The target is the CRISPR-associated endoribonuclease Cas2 from Bacillota: MSGKMKYYLVCYDIREPKRWKKCFRLMKGYGERIQYSVFQCYLSERAMAQLRWELAKILSKEDSLLIAPIYAPDQNKIIQWNMSAEWSPDRERFKTL

The starting binder is an antibody Fv: VH: EVQLVESGGGLVQPGGSLRLSCAASGFTDDYHIYHWVRQAPGKGLEWVARINYPLGITRYADSVKGRFTISADTSKNTAYLQMNSLRAEDTAVYYCAKQLSEVVRHSPLVWGQGTLVTVSS VL: DIQMTQSPSSLSASVGDRVTITCRASQDLYYTNKDYLAWYQQKPGKAPKLLIYWASKLQSGVPSRFSGSGSGTDFTLTISSLQPEDFATYYCQQYDDNPLTFGQGTKVEIK

A model of the two together, with the target as the first chain:
């Protein structure tokens, strides 16, 4: 069942190439990449819990992971410079009409 | 029951423009993820574009980049495909498809019936 | 992108025949105990109709003569006893990763 949807920033630093590729494949199913090891996600609490469980199977003690929920109104306050893809919520809604 | 209905297809000259619509009904999701997939006459299925509306993310096949724009209006439960600088090779039936989950692996897409776009002189 | 290759591109068969269609993915579609591979049937002028998901799970309302098998990169759709309504084009499709990609199709024709 869908829970309340939240925005998340997911960042990881994985030094071993095979684990990095597994994590990248996993993350592409849950969100959109905005930097080399940085994803934006819009997930229910259940989907985030599933993602965290799957990440735990891939990550080792030498890896790092940061998951930050983003309060929806603060998305327009995110400061970005020279990103591979920008965090740019809702910009497409103004093009539909 | 969920349904997607495409509209806006037709005959257009090369270099012309056309806007397709995809009206969604019966969906109660908050993630609003739509795809367009096309099929040229006698050919296979080719993915064209994806929108993840809440994230503000659009993605395109290389064959249409810079010419096509996918968008959505969640207040109308409708996705759009704006097609500019049309070429003969863009002639196809265009299908709208929608995810039933914010996680792509959770289920296959729901499909509309398709709308025909013909680009010829 | 994950490339999907079907074989054969077409085949001729009679009502009652057993038909097999193969699909190969350019990378492993197996993840967390499931293969993210679907099979579709398409008749002229119609949208694709889902037959099989998770490589082998029959969609509700689809006749049991359809079955899917395989894992990883190699998959098979089988029609155990071909019926007149089964003459169509069949597509495999992966939904492991974006962009979603399709096999080129297999046309099943009446002999």
């Amino acid at each position: 069942m869908s829970g309340k949807m939240k925005y998340y920033l997911v960042c990881y630093d994985i030094r071993e190439p095979k684990r990095w590729k597994k994590c990248f494949r996993l993350m592409k199913g849950y969100g959109e990449r905005i930097q080399y090891s940085v994803f934006q996600c819009y997930l229910s609490e259940r989907a985030m819990a599933q993602l965290r469980w799957e990440l735990a199977k891939i990550l080792s003690k030498e890896d790092s992971l940061l998951i930050a929920p983003i309060y929806a109104p603060d998305q327009n306050k995110i400061i970005q410079w020279n990103m591979s893809a920008e965090w740019s919520p809702d910009r497409e809604r103004f093009k539909t009409l | 029951e969920v349904q997607l209905v495409e509209s806006g297809g037709g005959l257009v000259q090369p270099g012309g423009s056309l806007r397709l619509s995809c009206a969604a009904s019966g969906f109660t999701d908050d993630y609003h993820i739509y795809h367009w997939v096309r099929q040229a006459p006698g050919k296979g299925l080719e993915w064209v574009a994806r929108i993840n509306y809440p994230l503000g993310i659009t993605r395109y096949a290389d064959s249409v980049k810079g010419r096509f724009t996918i968008s959505a209006d969640t207040s109308k439960n409708t996705a759009y495909l704006q097609m500019n600088s049309l070429r003969a090779e863009d002639t196809a039936v265009y299908y709208c498809a929608k995810q039933l989950s914010e996680v792509v692996r959770h289920s296959p897409l729901v499909w509309g019936q398709g709308t025909l776009v013909t680009v010829s002189s | 992108d994950i490339q999907m290759t079907q074989s054969p591109s077409s085949l001729s068969a009679s009502v009652g025949d057993r038909v097999t269609i193969t699909c190969r993915a350019s990378q492993d579609l197996y993840y967390t105990n499931k293969d993210y591979l679907a099979w579709y049937q398409q008749k002229p002028g119609k949208a694709p109709k889902l037959l099989i998901y998770w490589a082998s799970k029959l969609q509700s309302g689809v006749p049991s003569r359809f079955s899917g098998s395989g894992s990883g990169t190699d998959f098979t759709l089988t029609i155990s006893s071909l019926q007149p309504e089964d003459f169509a084009t069949y597509y495999c499709q992966q939904y492991d990763d974006n962009p979603l990609t399709f096999g080129q199709g297999t046309k099943v024709e009446i002999k």

Numbering runs sequentially along each chain. Antibody residues carry VH or VL, and unprefixed residues belong to the target.

The site spans helices and strands. VH CDR2 lies against strand residues Tyr7, Glu32 and Tyr42, while VH CDR3 reaches from Ser44 to Gly29 and Tyr30. The VL loops meet a helical face bearing Arg25, Lys28 and Glu54. All structures and outcomes here are computed predictions, untested by experiment.

## Trial 1: VL Leu29Phe and VL Asp96Lys

VL Leu29 grazes Arg25, and VL Asp96 forms a salt bridge with it. With these swaps, the antibody is predicted to bind far worse. No reliable pose emerges. A lysine facing Arg25 would turn attraction into repulsion, though the phenylalanine may also contribute.

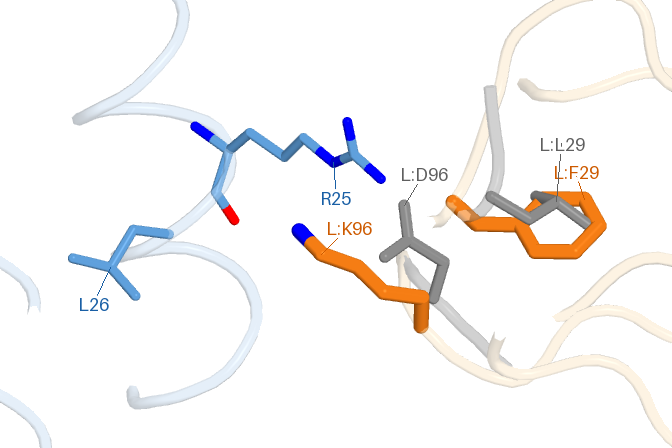
VL Asp96Lys and VL Leu29Phe overlaid on the earlier pose near Arg25 and Leu26, with old side chains gray, new ones orange and target residues blue. Here and below, any dashes link polar atoms that lie close in one sampled model; the description keeps to bonds found in a majority of the models.

## Trial 2: VH Tyr31Phe and VH Arg50Lys

VH Tyr31 rests on Met5, and VH Arg50 pairs with Glu32. Predicted binding is on par with the running best, still the starting design. VH Phe31 touches Met5 and Tyr42, and VH Lys50 keeps the salt bridge, so preserving ring and charge seems sufficient.

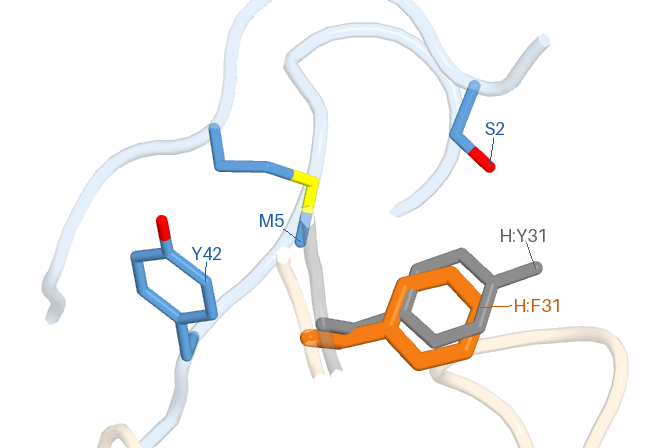
VH Tyr31Phe with Ser2, Met5 and Tyr42.

## Trial 3: VH Tyr31Asp

This swap removes the ring lying on Met5. It appears inconsequential for modelled binding. The aspartate finds no stable partner, but VH Asp30 picks up Ser2 and VH His32 picks up Tyr42, perhaps compensating.

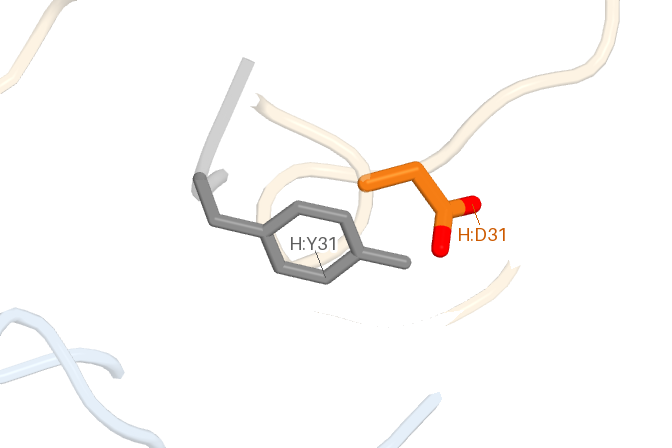
VH Tyr31Asp, with the old binder overlaid on the new pose and no target residue near enough to draw.

## Trial 4: VL Tyr31Leu

VL Tyr31 lies against Arg25 and Leu26. The swap strengthens the predicted interaction and joins the running best. Leucine keeps those contacts and adds Lys22, suggesting that a smaller aliphatic group fits this helix better. VH CDR3 also adjusts, gaining hydrogen bonds to Tyr30 and the Leu26 backbone while losing those to Gly29 and Gln50.

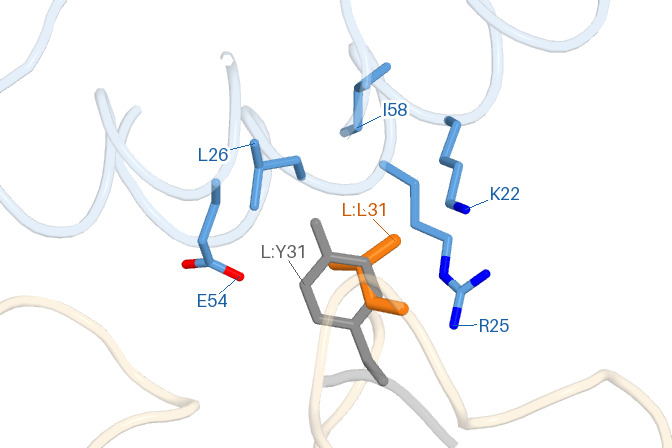
VL Tyr31Leu with Lys22, Arg25, Leu26, Glu54 and Ile58.

## Trial 5: VH Tyr31Asp and VL Tyr36Arg

VH Tyr31 now touches both Met5 and Tyr42, while VL Tyr36 only brushes Glu54. Relative to the running best, computed binding deteriorates. VL Arg36 makes a salt bridge with Glu54, and VH Asp31 again has no lasting contact. The aspartate's earlier neutrality casts suspicion on the arginine, but the ring it replaces now does more.

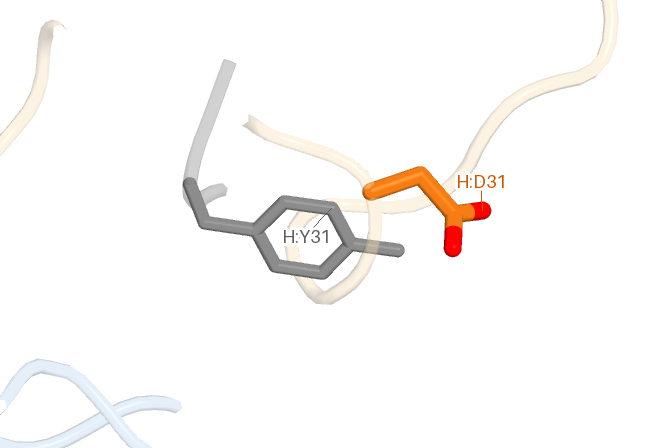
VH Tyr31Asp, with the old binder overlaid on the new pose and no target residue within drawing range.

## Trial 6: VH Asp30Ser and VH Tyr53Asn

VH Asp30 contacts Met5, and VH Tyr53 leans on Arg91. The predicted verdict on binding is unfavorable. Neither smaller replacement holds on to the target, so lost packing is the likely cost.

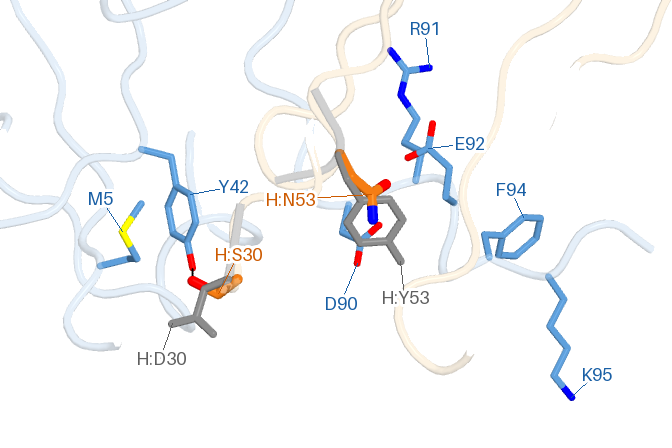
VH Tyr53Asn and VH Asp30Ser with Met5, Tyr42, Arg91 and Phe94.

## Trial 7: VH Asp30Tyr and VL Thr32Tyr

VH Asp30 sits against Met5, while VL Thr32 hydrogen-bonds to Glu54 and nestles against it and Ile58. With both swaps, the antibody is expected to bind far worse. The model finds no convincing pose. A large ring may not fit the threonine's niche, but either swap could be responsible.

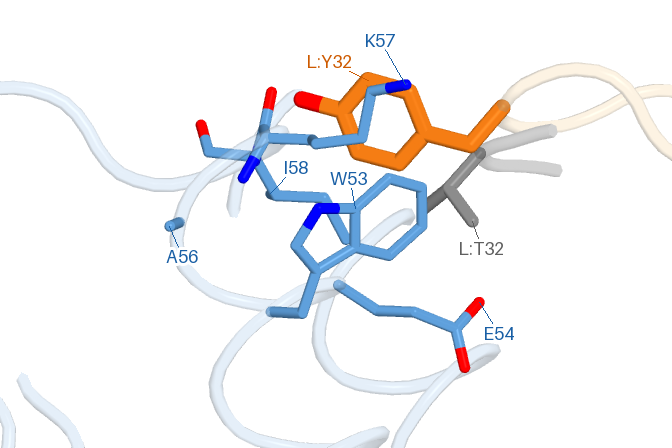
VL Thr32Tyr overlaid on the earlier pose, beside Trp53, Glu54, Lys57 and Ile58.

## Trial 8: VH Asn52Arg

VH Asn52 has no persistent target contact. Modelled binding after the swap is worse than that of the running best. The arginine pairs with Glu32 and hydrogen-bonds to the Gly29 and Gly31 backbone, yet VH Pro54 loses its backbone bond to Tyr7. Accommodating the long side chain may pull the loop off that strand.

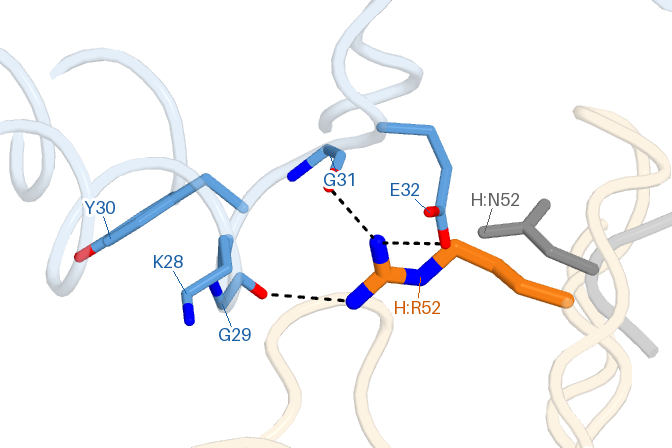
VH Asn52Arg with Gly29, Tyr30, Gly31 and Glu32.

## Trial 9: VH Tyr31Lys and VH Val103Thr

VH Tyr31 covers Met5 and Tyr42, and VH Val103 abuts Tyr30. The pair appears detrimental to predicted binding. The lysine makes no regular contact, while the threonine stays on Tyr30. Losing the ring or adding polarity against Tyr30 could each explain it.

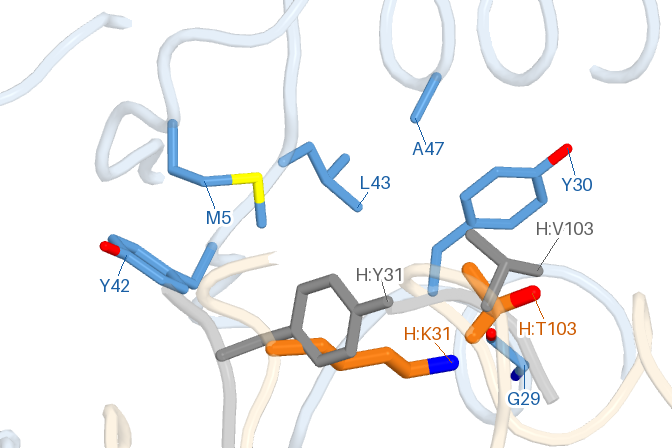
VH Val103Thr and VH Tyr31Lys with Met5, Tyr30 and Tyr42.

## Trial 10: VH Pro54Ala

VH Pro54 packs against Tyr7 and Tyr42, and its backbone hydrogen-bonds to Tyr7. The swap weakens the computed interaction. Alanine retains that bond and the Tyr42 contact but no longer packs against Tyr7, and VH CDR1 loses some contact too. In this setting, proline probably helps seat the loop.

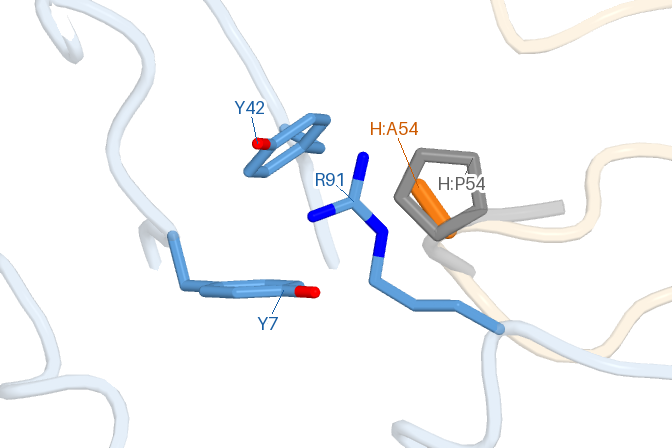
VH Pro54Ala with Tyr7, Tyr42 and Arg91.

## Trial 11: VH Ile57Ser and VL Asn98Glu

VH Ile57 rests against Glu32, and VL Asn98 skims Lys28. Predicted binding improves, and both swaps enter the running best. VH Ser57 hydrogen-bonds to Glu32, plausibly suiting a carboxylate better than a hydrocarbon does. VL Glu98 has no fixed partner, though its charge could help near Lys28, so the credit remains unassigned.

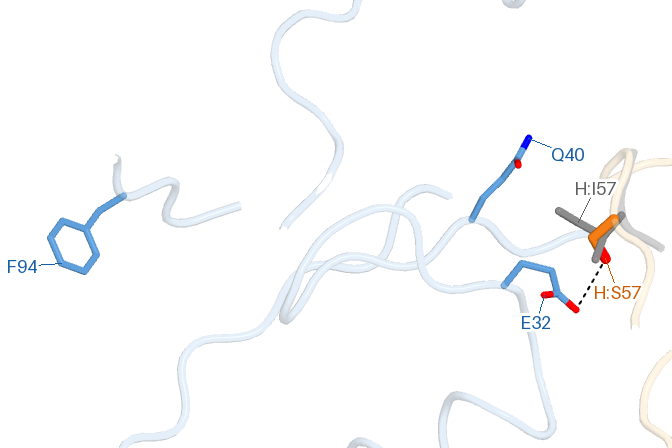
VH Ile57Ser with Glu32, Gln40 and Phe94.

## Trial 12: VH Glu102Val

VH Glu102 hydrogen-bonds to the side chain and backbone of Ser44 and packs among Met5, Leu43 and Ala47. The modelled effect on binding is unfavorable. Valine only just reaches Leu43 and Ala47, and the pose shifts. Glutamate apparently anchors the loop through its length and polar tip.

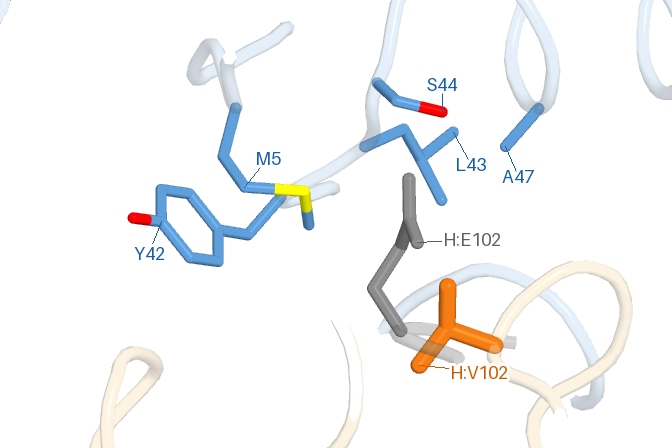
VH Glu102Val with Met5, Leu43, Ser44 and Ala47.

## Trial 13: VH Pro54Ala and VH Gly56Arg

VH Pro54 sits on Tyr7 and Tyr42, while VH Gly56 makes no consistent contact. With these swaps, the antibody is predicted to bind better, and both are carried forward. VH Arg56 lies along Ser88, Pro89 and Phe94 in the target's C-terminal loop, and VH Ala54 keeps the backbone bond to Tyr7. New hydrogen bonds also link VH Asp30 to Tyr42 and VL Leu31 to Lys22. Since alanine alone hurt an earlier design, the arginine's added packing probably drives the gain, though it is never tried alone.

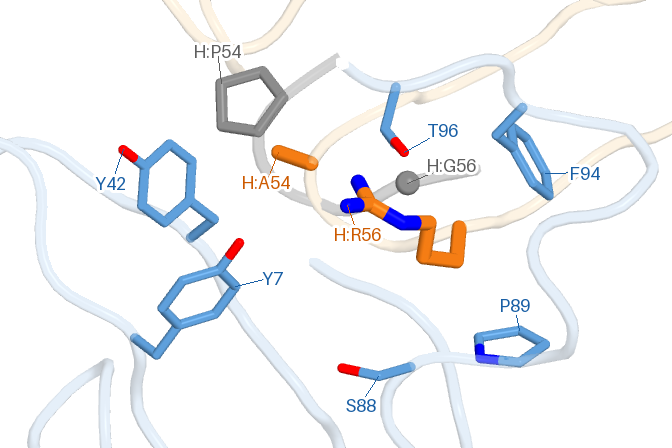
VH Gly56Arg and VH Pro54Ala with Tyr7, Tyr42, Ser88, Pro89 and Phe94.

## Trial 14: VH His32Tyr

VH His32 does not stably engage the target. After the swap, expected binding falls below that of the running best. Tyrosine gains no contact, and VL Leu31 loses its backbone bond to Lys22. The contacts offer no clear explanation.

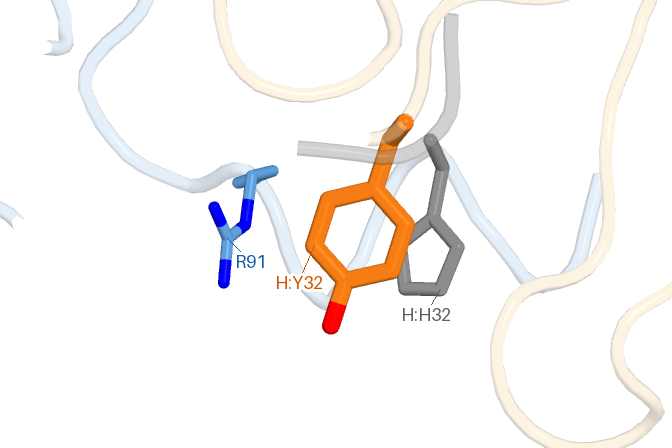
VH His32Tyr with Arg91.

## Trial 15: VH Leu55Trp and VH Glu102Leu

VH Leu55 fits among Tyr7, Gly31, Gln40, Cys41 and Tyr42, while VH Glu102 holds Ser44. These swaps appear severely detrimental to predicted binding. The pose moves, taking the tryptophan away from Tyr7 and toward Tyr30, and VH Leu102 merely grazes Met1. Losing the Ser44 bonds probably hurts again, and the bulky indole may compound it.

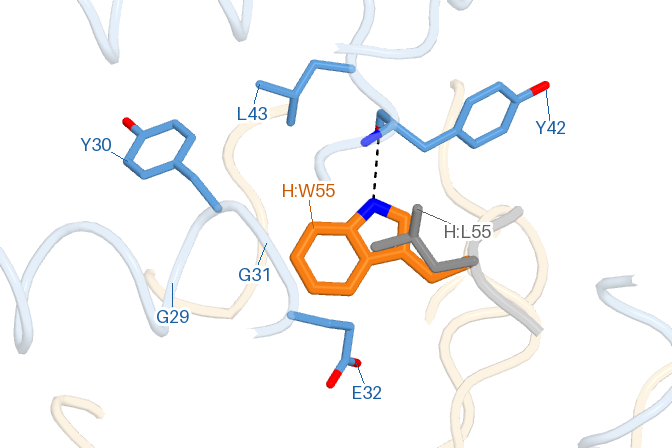
VH Leu55Trp, with the old binder overlaid on the new pose, near Tyr30, Gly31, Glu32 and Tyr42.

## Trial 16: VH Val104Thr and VH Arg105Leu

VH Val104 lightly touches Gly29. VH Arg105 hydrogen-bonds to the backbone of Arg25 and Leu26, despite lying near Arg25's positive charge. The swaps weaken the modelled interaction. Both new residues bond to the Gly29 backbone, but the arginine's bonds vanish, as do those from VH Glu102 to the Ser44 backbone and VH His106 to Tyr30. That network may matter more than relieving charge repulsion.

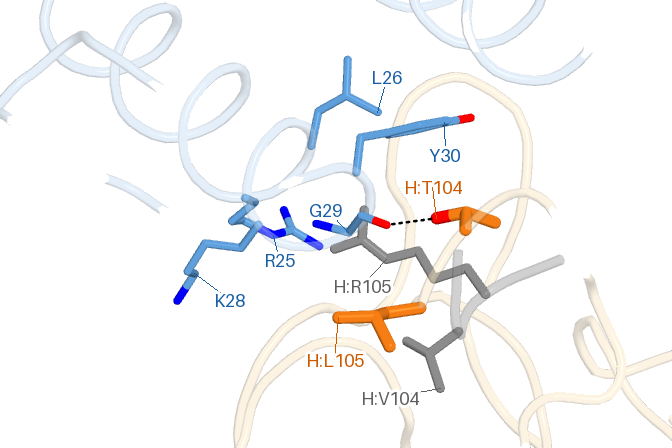
VH Arg105Leu and VH Val104Thr with Arg25, Leu26, Gly29 and Tyr30.

## The final design

The best design comes from trial 13 and carries VL Tyr31Leu, VL Asn98Glu, VH Pro54Ala, VH Gly56Arg and VH Ile57Ser. It is predicted to bind far better than the starting antibody, with a confidently modelled interface.

Its sequence is: VH: EVQLVESGGGLVQPGGSLRLSCAASGFTDDYHIYHWVRQAPGKGLEWVARINYALRSTRYADSVKGRFTISADTSKNTAYLQMNSLRAEDTAVYYCAKQLSEVVRHSPLVWGQGTLVTVSS VL: DIQMTQSPSSLSASVGDRVTITCRASQDLYLTNKDYLAWYQQKPGKAPKLLIYWASKLQSGVPSRFSGSGSGTDFTLTISSLQPEDFATYYCQQYDDEPLTFGQGTKVEIK

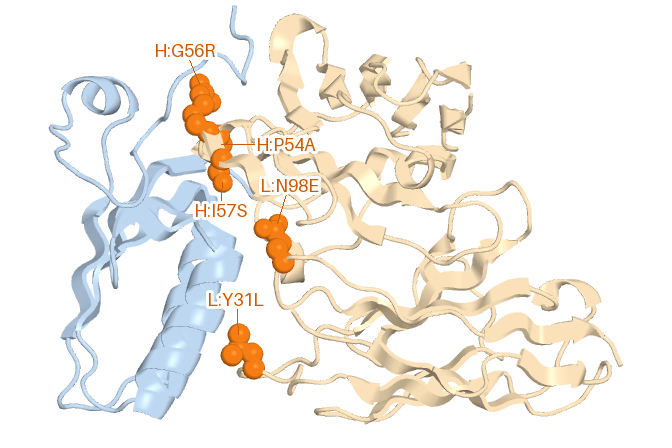
The final complex, with the target pale blue, the binder pale orange and changed side chains as orange spheres.

## What this target wants

On the strands, the predictions favor a long polar anchor for Ser44 (VH Glu102), a medium hydrophobe between Tyr7 and Tyr42 (VH Leu55), and a backbone bond to Tyr7. Glu32 suits a positive charge at VH 50 and probably a small hydroxyl at VH 57. A long side chain at VH 56 appears to extend the interface to Pro89 and Phe94.

On the helices, they favor leucine at VL 31, a compact hydrogen-bonding residue at VL 32, acids at VL 96 and VL 97 facing Arg25 and Lys28, and backbone-binding VH Arg105.

They argue against hydrophobes at VH 102 and, from paired swaps only, against a positive charge at VL 96 or large rings at VL 32 and VH 55. A new salt bridge is no guarantee either, as the designs with arginine at VH 52 or VL 36 each gain one and still lose predicted binding.